# A nanobody against a stress-response A/B barrel protein

The nanobody covers a largely helical surface of its target, a stress-response A/B barrel domain-containing protein from Rubrobacteraceae. On this surface, nonpolar side chains lie among polar and acidic ones. All structures and binding effects described here are computed, not measured.

Target sequence: MKVGFQRREIHMVDHLVFFAVREDASPEEVRDLLDSIRNLKDEVPGTVDLSVGEDFSGRSGDYTHALFARFEDAAGLQTYMEHPAHLTVVGKLEATTSGRIVADYEF

Starting nanobody sequence: QLQLVESGGGLVQAGGSMRLSCAASGSILGKIMGWHRQAPGKQRELVAAIADEITSYDDSVKGRFTISRDNTKNTVYLQMNSLKVEDTAVYYCARFAVVNFYLYTYWGQGTQVTVSS

Folding the sequences together gives this model.
């Protein structure tokens, strides 16, 4: 099955984000942020699954919330990151959070 | 270097309309463009974004504002109708780039929009 250019194996991609909501963010702003994140599943083609929630275990350090998103491949993650709906969410994150950490992995 | 120059801001009465323009020093074809605003004492917020024909708007402006682009003029527009006093802000043109899964934003200098009651 090998030629001068190989057929790539397709790997799904998970996108994980932990973010720290600021203490001065209002409950309404936070609710709006979380709803906007949840809407991305339907607004961005190629999003297999998406969820977001507040940490309940107390083991996330200074981070208060986590986001999980799954894509069929790396192109799906690229499409998600470039999508105008996602850019609106990024703006809300910047307005309501003090930091975030991201991991992306294939499987 | 990419330069983004906004124009069209000023004073307008509530209920009025205004069109902002953003001239880019290079091609905007295939680029992700947007408008942000920052009111005094508030964080900068995304108002509208456009990639090709796909648009997204903040809920506070849906139905009143329209983002558009003219690729031959390398210009992005924000048509603002039914303006409210709370729309008073400095409006910034932005270009977005995703490089190695990082989102970078390039800003213009901004144009003031003041909506009087």
């Amino acid at each position: 099955m090998k030629v001068g250019f190989q057929r790539r194996e397709i790997h799904m991609v998970d996108h994980l984000v932990f973010f720290a909501v600021r203490e001065d963010a209002s409950p309404e702003e936070v609710r709006d942020l979380l709803d906007s994140i949840r809407n991305l599943k339907d607004e961005v083609p190629g999003t297999v699954d998406l969820s977001v929630g507040e940490d309940f275990s107390g083991r996330s350090g200074d981070y208060t919330h986590a986001l999980f998103a799954r894509f069929e491949d790396a192109a799906g993650l690229q499409t998600y990151m470039e999508h105008p709906a996602h850019l609106t969410v990024v703006g809300k994150l910047e307005a309501t959070t003090s930091g975030r950490i991201v991991a992306d992995y294939e499987f | 270097q990419l330069q983004l120059v906004e124009s069209g801001g000023g004073l307008v009465q509530a209920g009025g309309s205004m069109r902002l323009s953003c001239a880019a020093s290079g091609s905007i074809l295939g680029k992700i463009m947007g408008w942000h605003r920052q009111a005094p004492g508030k964080q900068r917020e995304l108002v509208a974004a456009i990639a090709d024909e796909i648009t997204s708007y903040d809920d506070s402006v849906k139905g009143r504002f329209t983002i558009s682009r003219d690729n031959t003029k390398n210009t992005v527009y924000l048509q603002m109708n039914s303006l409210k006093v709370e729309d008073t802000a400095v409006y910034y043109c932005a270009r977005f780039a995703v490089v190695n899964f990082y989102l970078y934003t390039y800003w213009g200098q901004g144009t003031q929009v003041t909506v009087s009651s």

Residues are numbered sequentially along each chain, without an antibody numbering scheme. In the starting model, the binder's CDR3 loop lays Phe96, Val98, Phe101 and Leu103 across the target between Leu77 and Val90. Ala49, Ala51, Ile54 and Ser56 of CDR2 gather around target Pro84, Ile32 of CDR1 meets target Glu82, and framework Leu46 rests on target Leu87 and Thr88. Each mutant is made from and compared with the current lead, the best design so far.

## Phe101 to Lys

In the presence of Phe101 to Lys, predicted binding is greatly diminished. The CDR3 ring lies against target Leu77 and Met81, whereas the mutant cannot be placed reliably. A charged amine probably suits this nonpolar patch poorly.

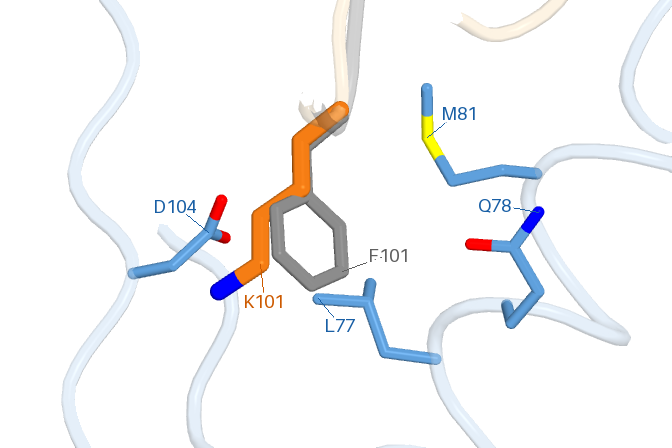
Binder Phe101 (gray) to Lys (orange), with target Leu77, Gln78, Met81 and Asp104 in blue. Throughout, dashed lines are the polar contacts of just the one model drawn; the text goes by what most predictions agree on, which may be fewer bonds.

## Ser56 to Thr

Ser56 to Thr is computed to be unfavorable for binding. Both CDR2 residues touch target Pro84 and hydrogen bond to Thr88. Binder Ile54 gains target His83, while binder Ala49 loses target Leu87. The added methyl may disturb the local fit, but the contacts give no clear cause.

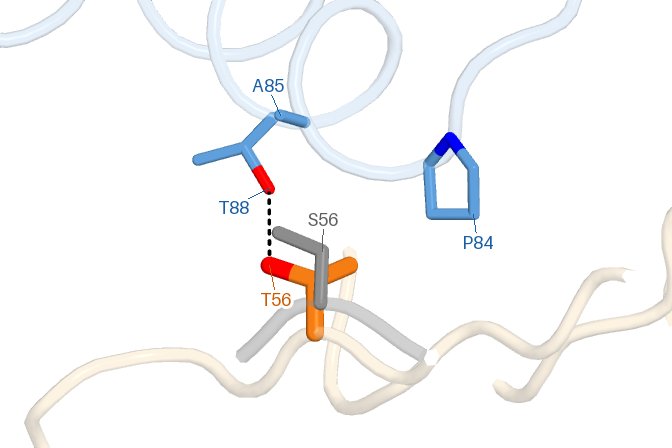
Ser56 to Thr, with target Pro84, Ala85 and Thr88.

## Phe96 to Arg

Judged against the current lead, Phe96 to Arg confers far weaker predicted binding. The CDR3 phenylalanine rests on target Leu87, and no dependable arrangement emerges with arginine. The likely cost is a charge shielded from water beside a leucine.

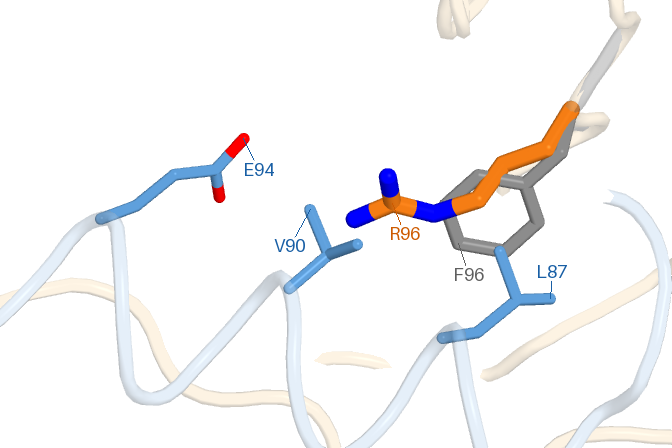
Phe96 to Arg, with target Leu87, Val90 and Glu94.

## Phe101 to Asn

With Phe101 to Asn, the binder is predicted to hold the target less tightly. Firm contact with target Leu77 and Met81 gives way to glancing contact with these residues, Gln78 and Asp104. A short polar amide seems unable to replace the ring's broad nonpolar face.

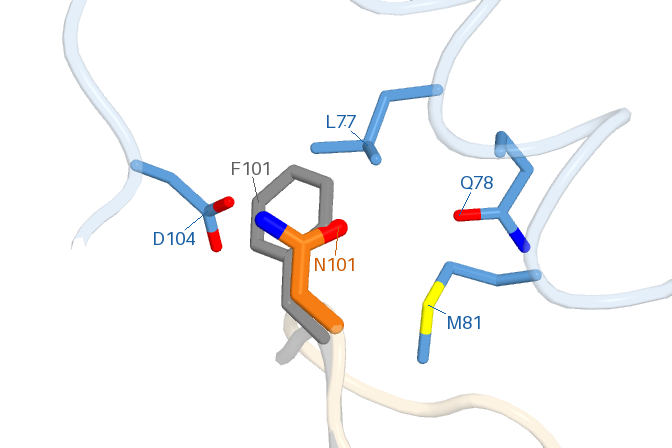
Phe101 to Asn, with target Leu77, Gln78, Met81 and Asp104.

## Thr55 to Arg

As for Thr55 to Arg, modelled binding ends up about as before, and the mutation is not kept. Either side chain only grazes target Pro84, which may be why this CDR2 position tolerates added length and charge.

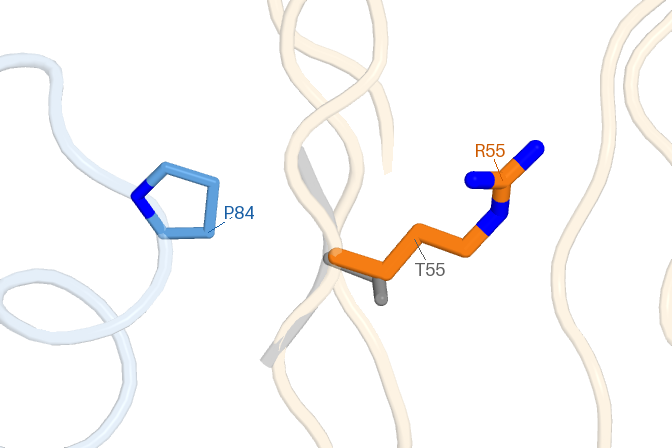
Thr55 to Arg, with target Pro84.

## Phe96 to Val

In the presence of Phe96 to Val, computed binding appears essentially unaffected, and the current lead stands. Valine still meets target Leu87, while contact with target Met81 passes from binder Phe101 to Leu103. Set beside the arginine mutant, this suggests that nonpolar character matters more here than a ring.

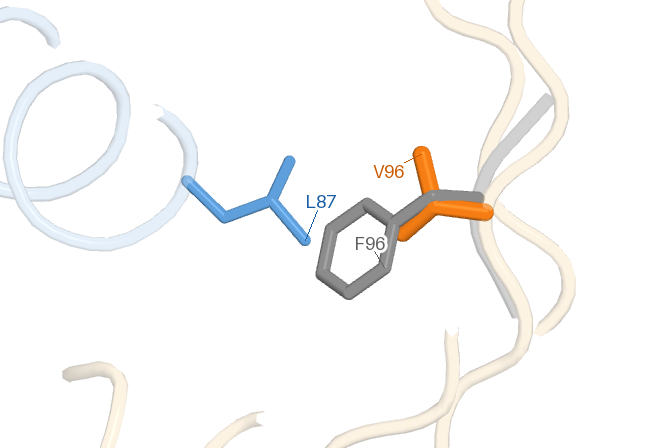
Phe96 to Val, with target Leu87.

## Ile54 to Tyr

The predicted effect of Ile54 to Tyr is unfavorable. Isoleucine in CDR2 sits against target Pro84, but the mutant's placement is uncertain. The larger phenol ring may fit poorly beside the proline.

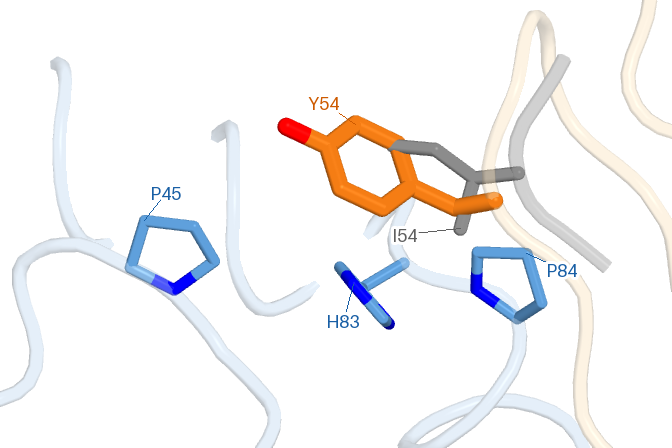
Ile54 to Tyr, with target Pro45, His83 and Pro84.

## Tyr102 to Arg

Judged against the current lead, Tyr102 to Arg confers improved predicted binding and is carried forward. This CDR3 position only brushes target Met81 before and after. Neighboring binder Phe101 gains target Gln78, while binder Ala49 loses target Leu87. The benefit may be indirect, arising from how the loop settles.

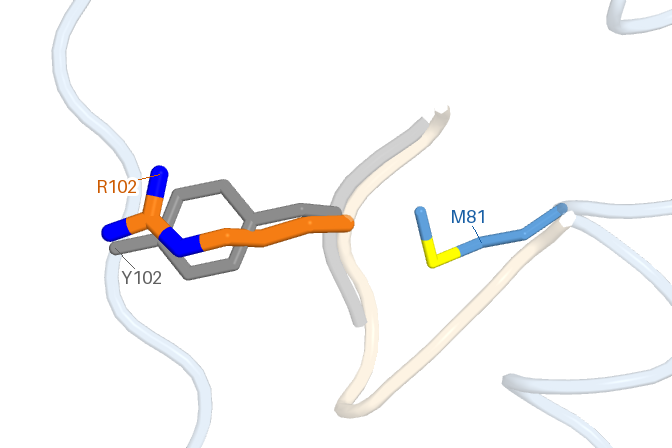
Tyr102 to Arg, with target Met81.

## Ser56 to Asn

With Ser56 to Asn, the binder is expected to bind about as tightly, so serine stays. Like serine in the current lead, asparagine contacts target Pro84 and Ala85 and hydrogen bonds to Thr88. A small amide can apparently stand in for the hydroxyl.

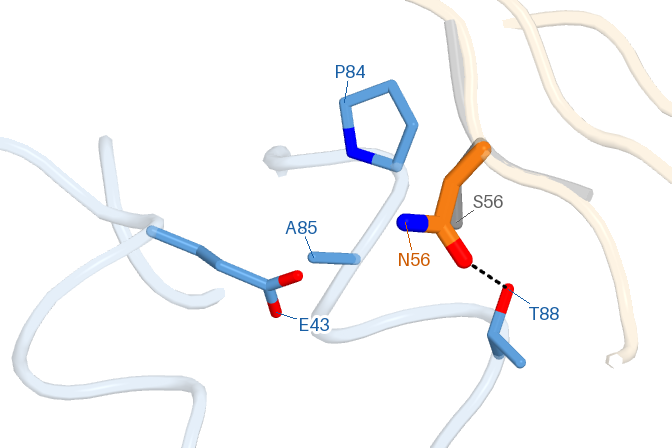
Ser56 to Asn, with target Glu43, Pro84, Ala85 and Thr88.

## Leu103 to Val

As for Leu103 to Val, predicted binding ends up worse. The CDR3 leucine spans target Leu87 and Val90, but valine reaches only Leu87. Binder Phe101 also loses target Met81, although binder Ile32 gains target Leu87. Leucine's extra reach seems to matter.

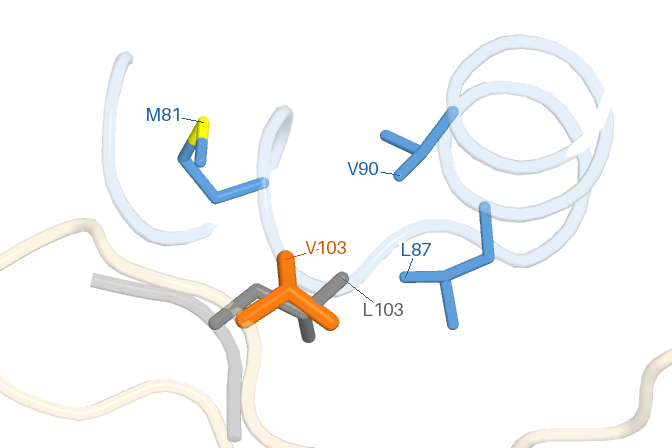
Leu103 to Val, with target Met81, Leu87 and Val90.

## Met33 to Phe

In the presence of Met33 to Phe, modelled binding is enhanced, and the mutation joins Arg102 in the current lead. Neither CDR1 residue touches the target consistently, but binder Ala49 regains target Leu87. The ring might steady the nanobody's own packing, though the contacts do not establish this.

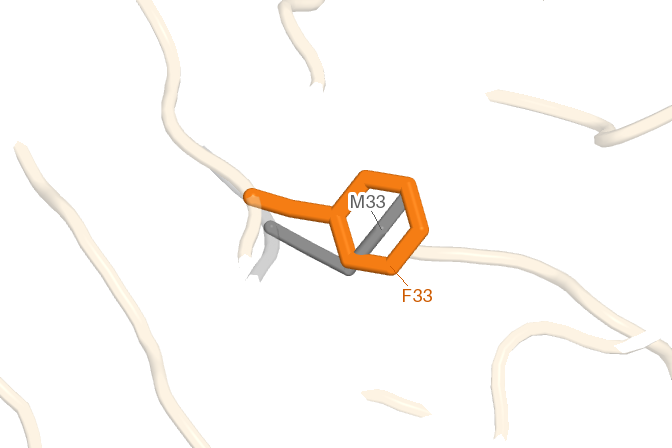
Met33 to Phe, with no target residue close enough to be drawn.

## Phe101 to Gly

Phe101 to Gly is predicted to be strongly unfavorable. In the current lead the ring covers target Ala74, Leu77, Gln78 and Met81, whereas glycine scarcely reaches Met81. Lost packing probably dominates, and binder Asp58 also comes near target Asp32, where the like charges may repel.

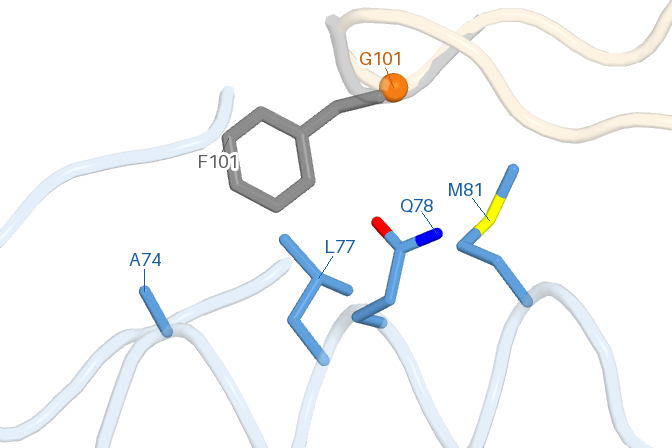
Phe101 to Gly, with target Ala74, Leu77, Gln78 and Met81.

## Ile32 to Tyr

Judged against the current lead, Ile32 to Tyr confers sharply diminished computed binding. The CDR1 isoleucine leans on target Glu82, and the mutant yields no trustworthy model of the complex. There may be too little room for tyrosine.

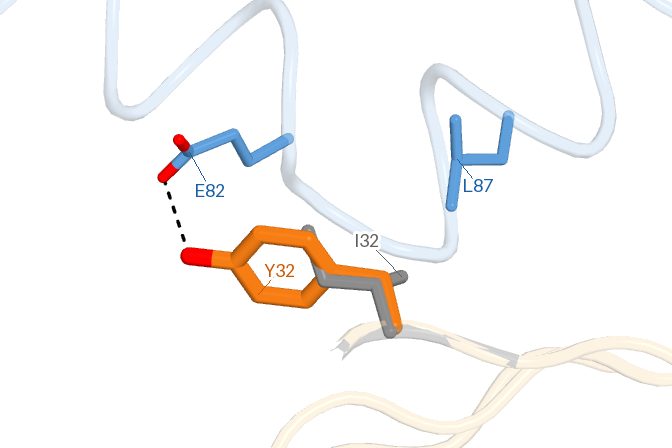
Ile32 to Tyr, with target Glu82 and Leu87.

## Ala51 to Val

With Ala51 to Val, the binder is predicted to bind less tightly. Both CDR2 residues touch target Pro84, but binder Ala49 parts from target Leu87. The extra bulk may nudge the loop out of a close fit.

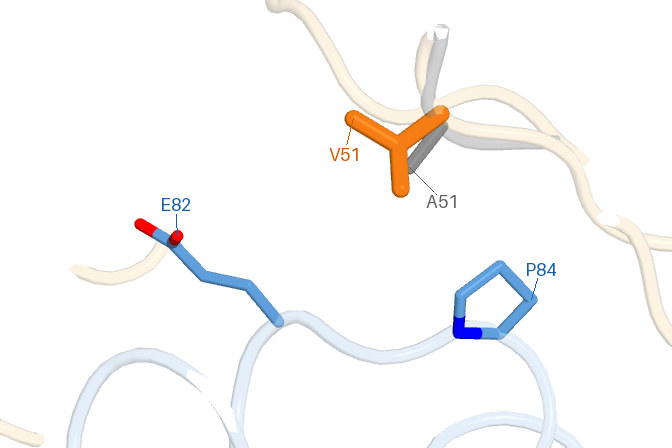
Ala51 to Val, with target Glu82 and Pro84.

## Ser56 to Leu

As for Ser56 to Leu, modelled binding ends up far worse. Leucine keeps target Pro84 and adds Ala85, but its side chain cannot hydrogen bond to Thr88. Binder Ile54 gains target His83, binder Ala49 loses target Leu87, and binder Asp59 no longer lies near the like charge of target Asp32. The missing hydrogen bond plausibly outweighs the gains.

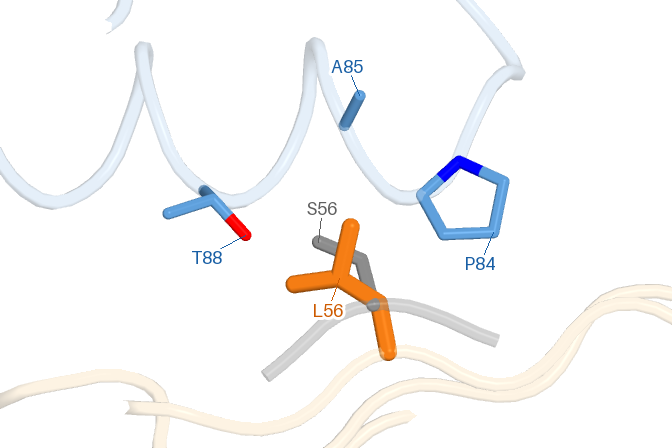
Ser56 to Leu, with target Pro84, Ala85 and Thr88.

## Ser56 to Ile

In the presence of Ser56 to Ile, predicted binding is greatly diminished. Isoleucine likewise meets target Pro84 and Ala85 without bonding to Thr88, and binder Ile54 and Ala49 change contacts as with leucine. This supports the inference that extra packing cannot replace the polar interaction.

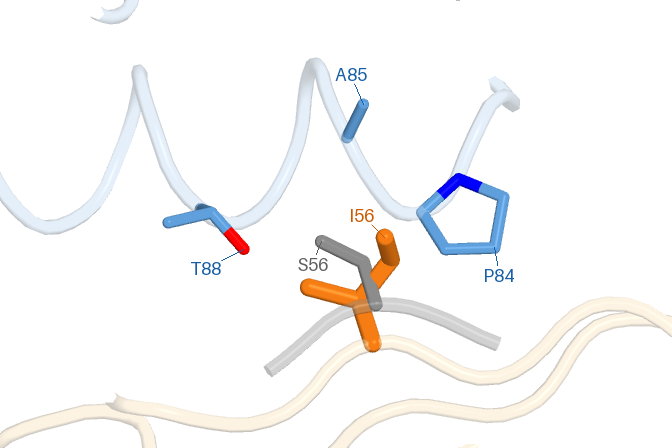
Ser56 to Ile, with target Pro84, Ala85 and Thr88.

## Phe101 to Met

The computed effect of Phe101 to Met is unfavorable. Methionine retains target Leu77 and Met81 but gives up Ala74 and Gln78. Although nonpolar, its narrow, flexible chain seems to cover this patch less well than a flat ring.

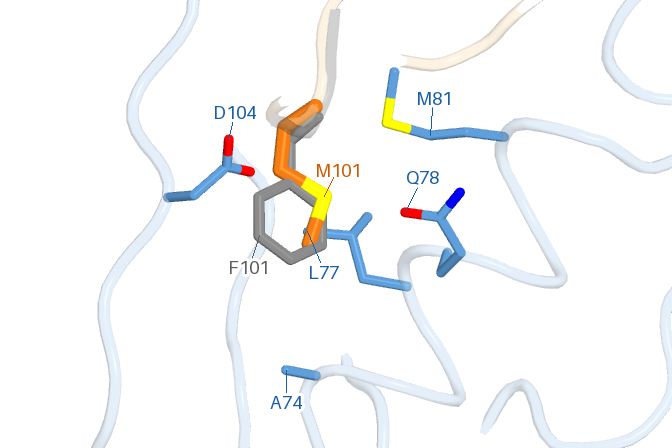
Phe101 to Met, with target Ala74, Leu77, Gln78, Met81 and Asp104.

## Val98 to Tyr

Judged against the current lead, Val98 to Tyr confers weaker predicted binding. The CDR3 valine nestles against target Gln78, Met81 and Glu82, and its backbone hydrogen bonds to Gln78. Tyrosine trades Gln78 for target Leu87 and bonds to the Met81 backbone instead. Binder Ile54 and Ser56 gain target His83 and Ala85, respectively, while binder Ala49 and Leu103 lose target Leu87 and Val90. The large ring may force a poorer fit across the interface.

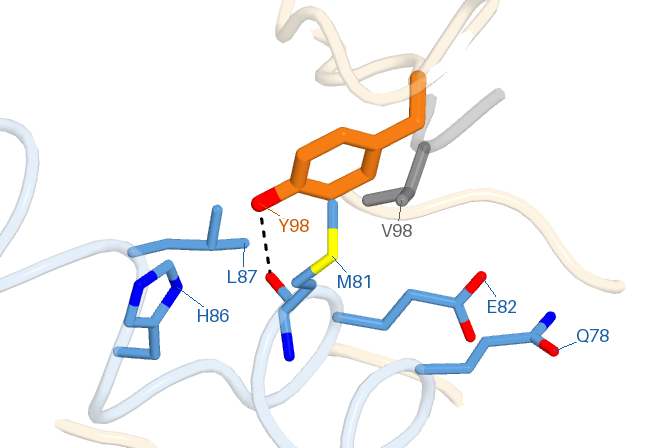
Val98 to Tyr, with target Gln78, Met81, Glu82, His86 and Leu87.

## Met33 to Phe with Tyr102 to Arg

The best design of the series carries Met33 to Phe and Tyr102 to Arg. It is predicted to bind far better than the starting nanobody, and its interface is modelled with confidence.

Final nanobody sequence: QLQLVESGGGLVQAGGSMRLSCAASGSILGKIFGWHRQAPGKQRELVAAIADEITSYDDSVKGRFTISRDNTKNTVYLQMNSLKVEDTAVYYCARFAVVNFRLYTYWGQGTQVTVSS

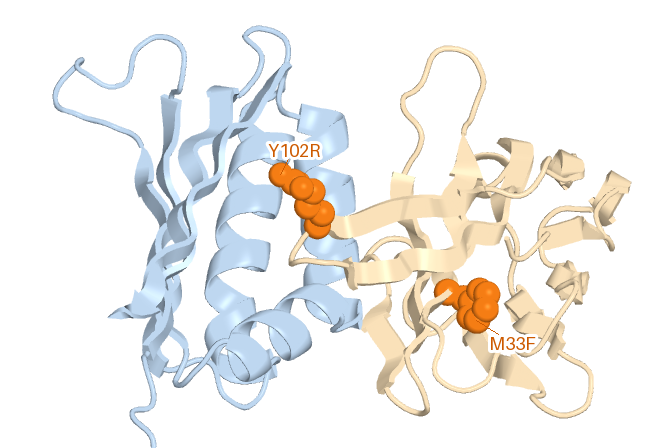
The whole final complex, with the target pale blue, the binder pale orange, and binder Phe33 and Arg102 as orange spheres.

## What the target asks of a binder

The predictions favor a nonpolar CDR3 face. Phenylalanine at binder position 101, covering target Ala74, Leu77, Gln78 and Met81, outperforms every replacement tried. Position 103 favors leucine, long enough to reach target Val90, and position 98 favors a compact valine with its backbone bonded to target Gln78. Position 96 accepts phenylalanine or valine against target Leu87.

Around target Pro84, the models prefer binder Ala51 and Ile54 to larger residues, as they do Ile32 beside target Glu82. Position 56 is best served by serine or asparagine bonding to target Thr88. Threonine keeps that bond yet fares worse, so shape probably counts too. Binder Leu46 and Ala49 also line the interface but are untested. Phe33 and Arg102 are favored despite little direct contact, for reasons that remain uncertain.

The predictions argue against positive charge at binder positions 96 and 101, smaller side chains at 101 and 103, added bulk at 32, 51, 54 and 98, and a purely nonpolar side chain at 56.